# A minibinder against a RimJ/RimL family N-acetyltransferase

The starting design is a 91-residue minibinder that lays its first strand along a strand of its target, a RimJ/RimL family protein N-acetyltransferase from Humitalea rosea, and rests a helix on the adjoining surface. All structures and binding outcomes described here are computed rather than measured.

Target sequence: MTPQVAARLASWQAPCSSRDVAARIAYMQDAAAHGRGYGLAVVEPHDMAIPCGWVSAEIPRGESNYAMLTYWIGEQYQGLGLMRRAAPRAMAEFFKVLRVPELRAAVQPDNVRSISLLESLGFSRVSAGQIWCSARQRHESCFYYGLRQA

Starting design: MVILLPQNLIKKGGKMRKYKFKVFLVDDDIPIEVESEVPSKVDDNIIFRAAMEAARDVAEKVRKGKTKGLKKVFKESLKKYIKKLEEEKKR

Here is the predicted structure of the unmutated complex.
């Protein structure tokens, strides 16, 4: 996975080892146990050594009315429509499990692929701002997208 | 294909933990939900990896036309892969 994919999802880090996968599982299980988050692995039948991607939602600390959607799809699986097909099912589960009326996503303005995906899923741009990018250790410009539960 | 991250349904005290798995077969639009018990000492990473392998076995059976017993396929495969991965860890 490249740094550009990680930077597109400001809170998302690329899994590159079995240790990274274990840490991600432990983090998501803790979040789920406390009702703060939920995550799903995207798996392709012929490559079971690593997931093809991830989609998750987390309620930011101090919030209760929305969850931040994050996702990643491995470079070798991009352009195959996997996330466009998987995301609606994941989002339905996130609304159900986290009991929030809205999902939001932060995306860098030049990330045309993510913007296209979010719009195809029904998200609308709601604001612009800054977000901390852990991968590059700096604040970066972003657009915030939102989708309220129907 | 989408796999639900395992949720530990029983937190402490026992030798077994109960997990809930939700497997989406993206191309077939059929979710499969399975509850299974796992020894409490098995690392969550191993459970997650085994669940991915079990989901692959289910997807392969569906590709070959199987329409019944998919939960059983998943549970049997899950136990098989957990055992396999635990043995590899000890080496």
């Amino acid at each position: 996975m490249t740094p550009q994919v990680a930077a597109r999802l400001a809170s998302w880090q690329a899994p590159c080892s079995s240790r990274d996968v274990a840490a991600r599982i432990a983090y998501m299980q803790d979040a789920a146990a406390h009702g703060r988050g939920y995550g799903l692995a995207v798996v392709e039948p012929h490559d079971m050594a690593i997931p093809c991607g991830w989609v998750s939602a987390e309620i930011p600390r101090g919030e209760s009315n929305y969850a931040m959607l994050t996702y990643w799809i491995g470079e070798q699986y991009q352009g195959l429509g996997l996330m466009r097909r998987a995301a609606p099912r994941a989002m339905a589960e996130f609304f159900k499990v986290l009991r929030v009326p809205e999902l939001r996503a932060a995306v860098q303005p030049d990330n045309v692929r993510s913007i296209s995906l979010l719009e195809s899923l029904g998200f609308s741009r709601v604001s612009a701002g800054q977000i901390w990018c852990s991968a590059r250790q700096r604040h970066e410009s972003c657009f915030y997208y939102g989708l309220r539960q129907a | 294909m989408v796999i639900l991250l395992p949720q530990n349904l029983i937190k402490k005290g026992g030798k077994m933990r109960k997990y809930k798995f939700k497997v989406f077969l993206v191309d077939d639009d059929i979710p499969i939900e399975v509850e299974s018990e796992v020894p409490s000492k098995v690392d969550d990473n191993i459970i997650f990896r085994a669940a991915m392998e079990a989901a692959r076995d289910v997807a392969e059976k569906v590709r070959k036309g199987k329409t019944k017993g998919l939960k059983k396929v998943f549970k049997e495969s899950l136990k098989k892969y957990i055992k396999k991965l635990e043995e590899e860890k000890k080496r």

Binder Ile3 forms a backbone hydrogen bond with target Ala41, while binder Leu4 lies against target Tyr38 and Leu40. On one side, binder Lys22, Asp27 and Asp29 form salt bridges with Glu93, Arg85 and Arg89, respectively, on a target helix. On the other, the binder's first helix sets Phe48 against target Ile25, Ala41 and Trp54, and Met52 against target Val43 and Pro51. Each round mutates the best design so far, called the reference, and is judged against it.

## The first strand and its neighbours

Round 1 combines Leu4Ala, Lys22Met and Val26Ala. With these mutations, the binder is predicted to hold the target far more loosely. The variant cannot be placed reliably, so its contacts are unknown. The mutations shorten the side chains that met target Tyr38, Leu40 and Arg85 and remove the charge paired with target Glu93; any of these losses could contribute.

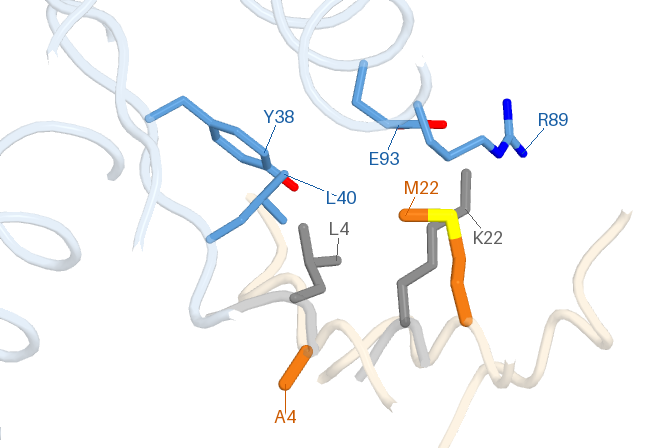
Leu4Ala and Lys22Met are shown with target Tyr38, Leu40, Arg89 and Glu93, with old side chains gray, new ones orange and target residues blue. Here and below, any dashes link polar atoms that lie close in one sampled model; the text goes by what most predictions agree on, which may be fewer bonds.

In round 2, Asn8Gln, Leu9Phe and Asn45Glu together help predicted binding, and the variant becomes the reference. Strand positions 8 and 9 previously had no lasting contact. Now Gln8 reaches target Gln29, Ala32 and Tyr38 and hydrogen-bonds to the Gly39 backbone, while the backbone of Phe9 bonds to target Gln29. On the binder helix, Glu45 settles against target Ala22.

The strand also appears to shift register: binder Ile3 now pairs with target Val43, and binder Leu4 sits among target Leu40, Val42, Arg89 and Ala90. The gain cannot be assigned to any single mutation.

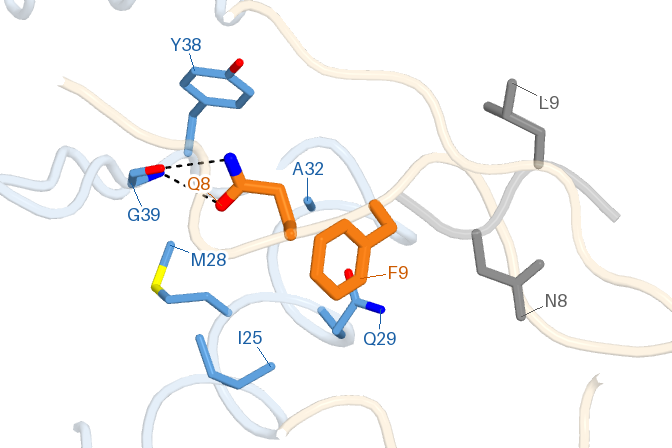
Asn8Gln and Leu9Phe appear with target Gln29, Ala32, Tyr38 and Gly39, the old binder overlaid on the new pose.

Round 3 introduces Val2Asn, Leu4Val and Glu45Ser, and the computed outcome is a greatly destabilized complex. No dependable binding arrangement emerges. In the reference, Val2 only grazes the target, Glu45 meets target Ala22, and Leu4 lies between a target strand and helix. Shortening the leucine is a plausible cause, though it is not isolated here.

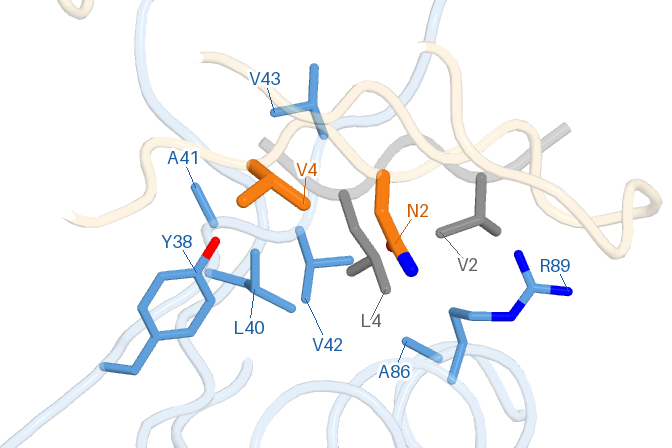
Leu4Val and Val2Asn appear with target Leu40, Val42, Val43 and Ala86, the variant overlaid on the earlier pose.

For round 4, Ile3Met, Val26Ile and Phe48Trp amount to a large predicted setback. Met3 keeps the backbone bond to target Val43 but loses the packing against Val43 and Pro45. Trp48 meets target Ile25 and Gln29, giving up Val21, Ala41, Pro51 and Trp54, which suggests that the larger ring fits the site poorly. New contacts from Ile26, in a binder loop, to target Arg85, Ala86 and Arg89 do not compensate.

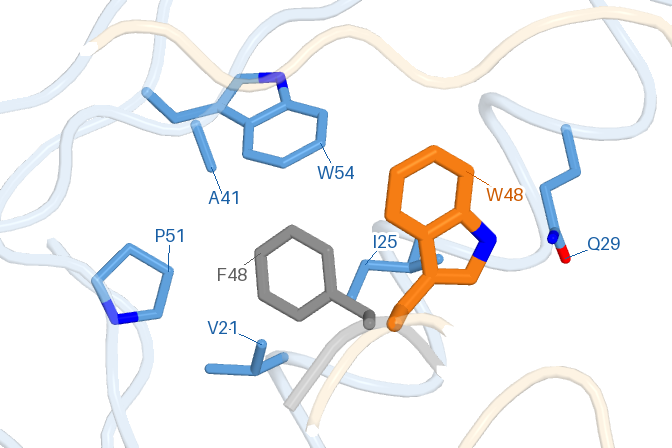
Phe48Trp is shown with target Val21, Ile25, Gln29, Ala41, Pro51 and Trp54.

Once Gln8Leu is introduced in round 5, the binder is expected to bind more loosely. Leucine only brushes target Gln29, whereas glutamine lay against Gln29, Ala32 and Tyr38 and bonded to the Gly39 backbone. Binder Met52 also loses target Ile50. The glutamine amide probably secures this end of the strand through a hydrogen bond that a hydrocarbon side chain cannot make.

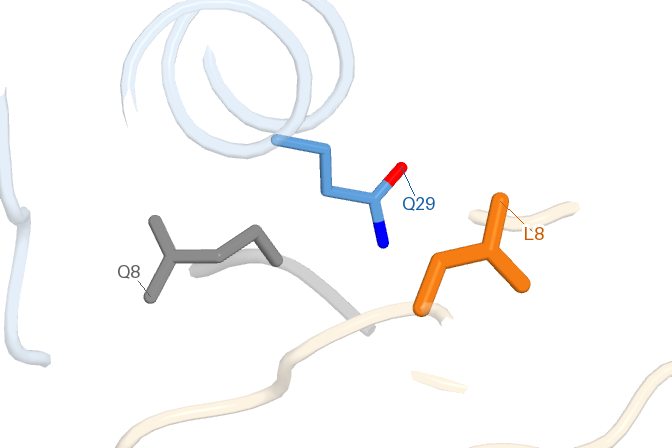
Gln8Leu appears beside target Gln29, with the old binder overlaid on the new pose.

In round 6, Pro6Ile, Phe24Gln and Met52Leu severely hurt modelled binding. Ile6 adds target Tyr38 and Glu93 to the existing Leu40 contact. However, Gln24, on the binder's second strand, retains target Arg89 without Leu40 or Glu93, and Leu52 retains target Val43 without Ile50 or Pro51. Lost nonpolar packing at either position could account for the decline.

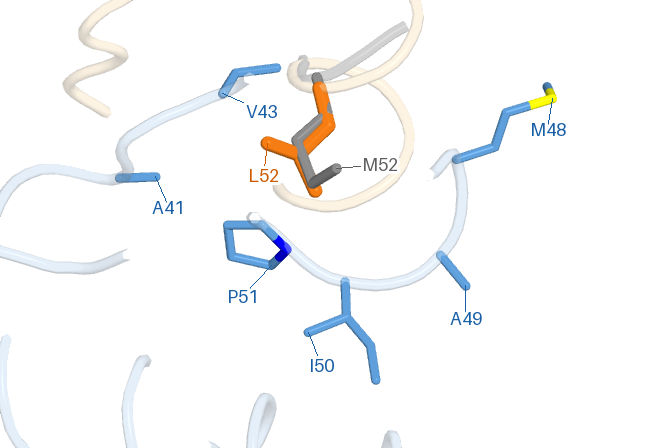
Met52Leu is shown with target Val43, Ile50 and Pro51.

Round 7 tests Pro6Arg, whose predicted outcome is a more stable complex, and this variant becomes the reference. Proline rested on target Leu40; arginine lies along target Tyr38 and hydrogen-bonds to the Gly39 backbone. Binder Lys22 gains a hydrogen bond to target Tyr38 and no longer sits near the like-charged Lys96, while binder Leu4 and Glu45 gain target Ala86 and Ser18, respectively. Proline lacks a backbone NH and suits strands poorly, so its removal may itself help the strand settle.

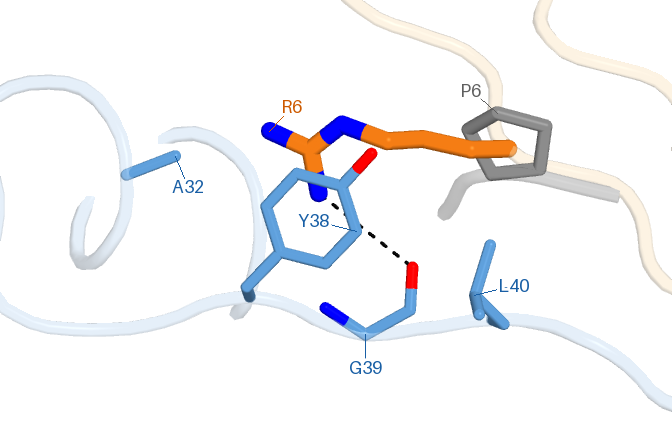
Pro6Arg is shown with target Ala32, Tyr38, Gly39 and Leu40.

## The target's loop and the cleft between strand and helix

Glu53Phe, in round 8, amounts to a neutral change in predicted binding, and the reference stands. On the binder helix, it replaces a negative charge near target Asp47 with a ring against Met48 of the same target loop. Binder Met52 also gains target Met48, but binder Arg56 loses target Val43. These effects may cancel, or this patch may contribute little.

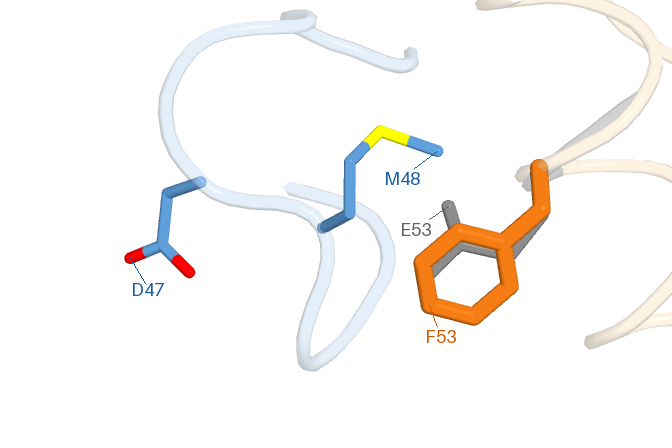
Glu53Phe is shown beside target Asp47 and Met48.

With Met1Gln, Leu4Gln and Met52Ile in place in round 9, the binder is predicted to bind much more loosely. Gln1 rests on target Pro45, and Ile52 keeps the methionine's partners. Gln4 keeps target Leu40 and Ala86 and bonds to the Ala86 backbone, but loses Val42, Arg89 and Ala90. A polar amide in this largely nonpolar cleft is the likeliest liability.

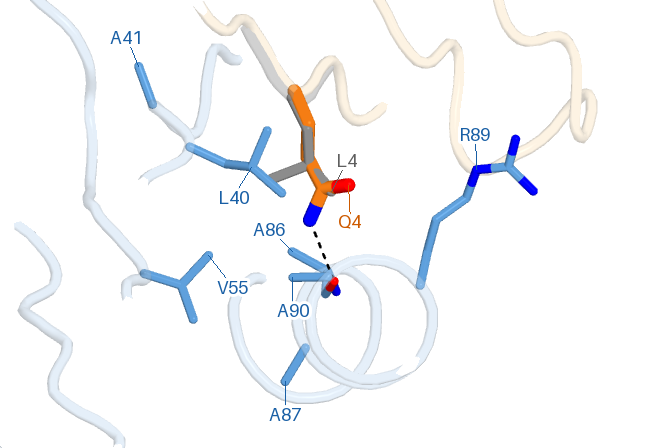
Leu4Gln is shown with target Leu40, Ala86, Arg89 and Ala90.

In round 10, Leu4Ala alone hurts predicted binding. Alanine still touches target Leu40 but no longer reaches Val42, Ala86, Arg89 or Ala90. Binder Lys22 also loses its bond to target Tyr38 and again approaches target Lys96. This isolates a contribution from the leucine, most likely its ability to bridge the target's strand and helix.

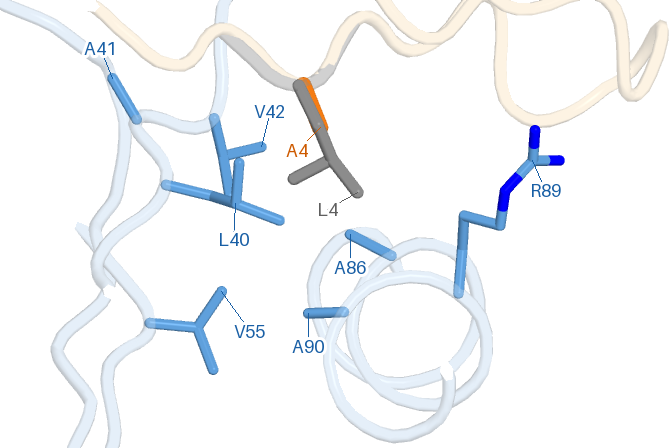
Leu4Ala is shown with target Leu40, Val42, Ala86, Arg89 and Ala90.

Round 11 combines Leu4Val, Arg6Val and Arg49Phe, and the modelled outcome is a far less stable complex. Val4 reaches only target Leu40 and Ala86, and Val6 lies against target Tyr38 and Leu40 without the Gly39 bond. On the binder helix, Phe49 meets target Val21, whereas arginine skimmed Ala49. Binder Phe24 also loses target Leu40. Although valine generally suits strands, it may be too short at position 4 or too nonpolar at position 6.

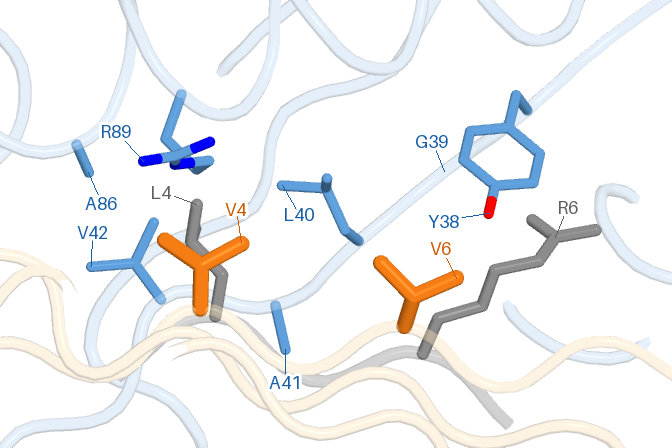
Leu4Val and Arg6Val are shown with target Tyr38, Gly39, Leu40, Val42 and Ala86.

## The binder's loop, strand and helix face

Once Val42Tyr is made in round 12, the binder is expected to bind about as before, and the mutation is not kept. Neither side chain at this binder loop position makes a persistent target contact, which probably explains the result. A new contact between binder Met52 and target Ala49 brings no evident benefit.

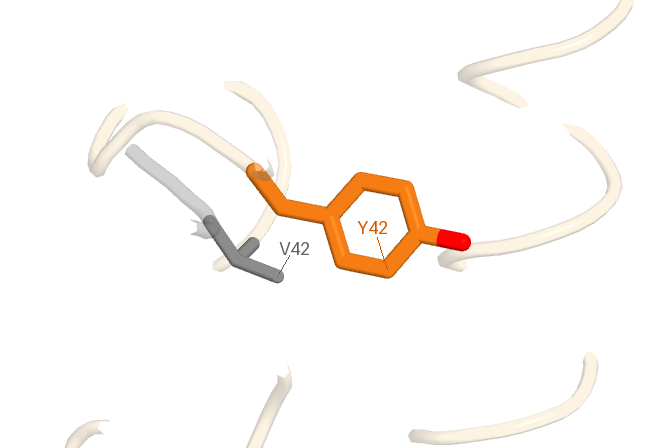
Binder Val42Tyr is shown with no target residue near enough to draw.

In round 13, Arg6Ser is neutral for predicted binding, so the reference keeps arginine. Serine hydrogen-bonds to target Tyr38, replacing the arginine's packing there and its bond to Gly39. The contacts of binder Lys22 with target Tyr38 and binder Glu45 with target Ser18 disappear without clear cost. The gain in round 7 therefore seems to reflect replacing proline with a polar residue, rather than arginine's length or charge.

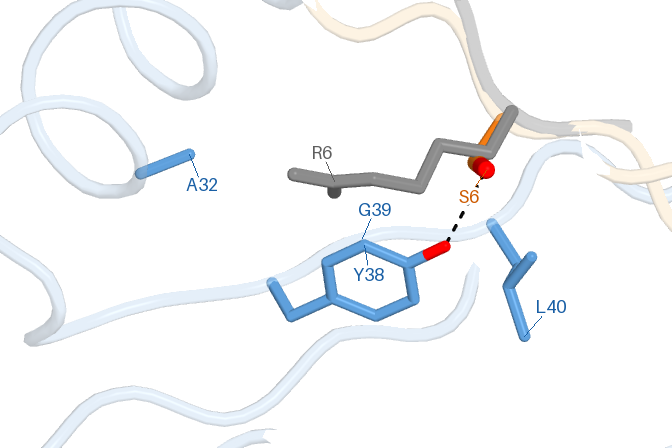
Arg6Ser is shown with target Ala32, Tyr38, Gly39 and Leu40.

Round 14 tests Phe48Asn, and the computed outcome is a destabilized complex. Asparagine retains target Ile25 but loses Val21, Ala41, Pro51 and Trp54, and binder Lys22 loses its bond to target Tyr38. A small polar side chain presumably leaves unfilled the hydrophobic pocket that the phenyl ring occupied.

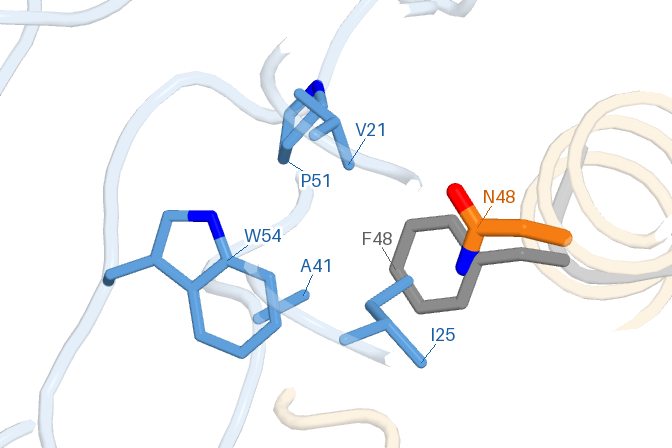
Phe48Asn is shown with target Val21, Ile25, Ala41, Pro51 and Trp54.

For round 15, Phe9Leu is predicted to be a neutral change and is not carried forward. Phenylalanine lies against target Gln29, while leucine only skims it. The aromatic ring thus appears to add little at this end of the strand.

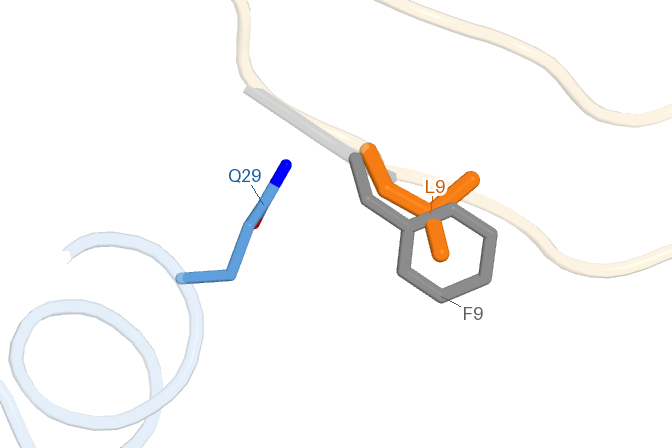
Phe9Leu is shown beside target Gln29.

With Glu53Leu in round 16, the modelled binder holds the target much as before, leaving the reference unchanged. Like phenylalanine at this position, leucine removes the charge near target Asp47 and meets Met48. Again binder Met52 gains target Met48 as binder Arg56 loses target Val43. Neither an aromatic nor an aliphatic replacement yields a clear advantage.

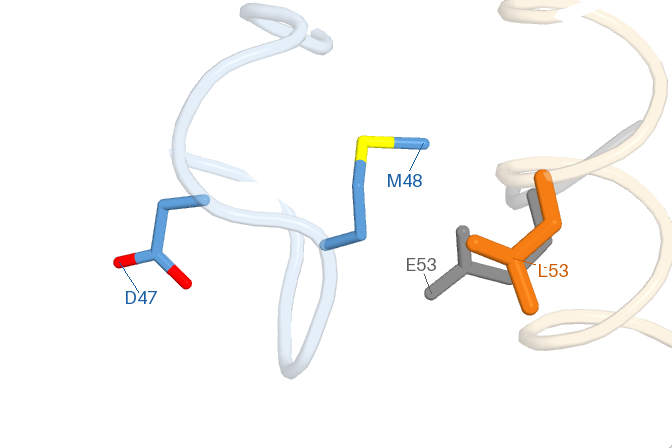
Glu53Leu is shown beside target Asp47 and Met48.

In round 17, Asp44Leu, Phe48Arg and Met52Lys together hurt predicted binding. Leu44 loses the aspartate's marginal contact with target Ile25, Arg48 merely grazes target Ile25 and Gln29, and Lys52 keeps target Val43 without Ile50 or Pro51. Charged groups are costly to bury, which may explain why the binder helix covers less of this hydrophobic surface.

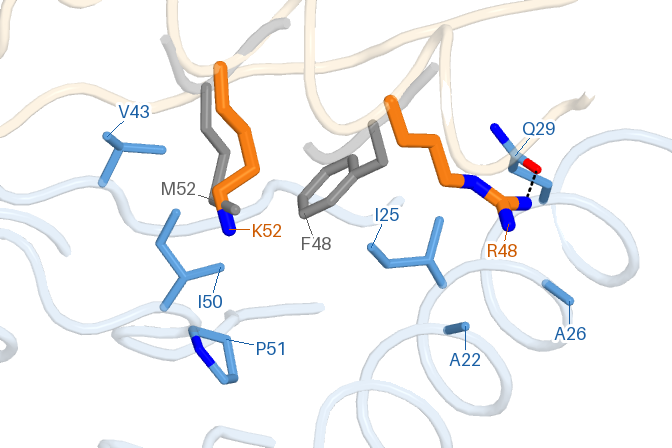
Phe48Arg and Met52Lys are shown with target Ile25, Gln29, Val43, Ile50 and Pro51.

## The interface as a whole

The best design is the reference established in round 7. It carries Pro6Arg, Asn8Gln, Leu9Phe and Asn45Glu and is predicted to bind far better than the starting design, with a confidently modelled interface.

Final design: MVILLRQQFIKKGGKMRKYKFKVFLVDDDIPIEVESEVPSKVDDEIIFRAAMEAARDVAEKVRKGKTKGLKKVFKESLKKYIKKLEEEKKR

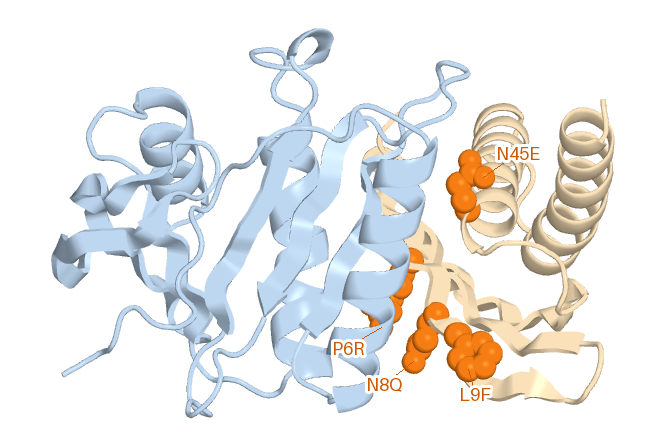
The final complex is shown with the target pale blue, the binder pale orange and the side chains that differ from the start as orange spheres.

The predictions favor a binder strand paired with the target's, through backbone bonds from binder Ile3 and Leu5 to target Val43 and Ala41, with hydrophobic anchors on either side. Single mutations support leucine at binder position 4, between target Leu40 and Val42 and the helix bearing Ala86 and Ala90, and phenylalanine at position 48, among target Val21, Ile25, Ala41, Pro51 and Trp54. Near target Tyr38 and Gly39, they favor hydrogen-bonding side chains: glutamine at binder position 8, and arginine or serine at position 6. Binder Phe24 and Met52 extend the packing, and binder Lys22 and Asp27 pair with target Glu93 and Arg85, although their individual contributions are untested.

The predictions argue against shorter or polar residues at binder position 4, leucine at 8, proline at 6 and a small polar residue at 48. Tryptophan or arginine at 48 and replacements of Met52 also look unfavorable, but appear only alongside other mutations. Binder positions 9, 42 and 53 tolerate the substitutions tried, with no predicted gain in binding.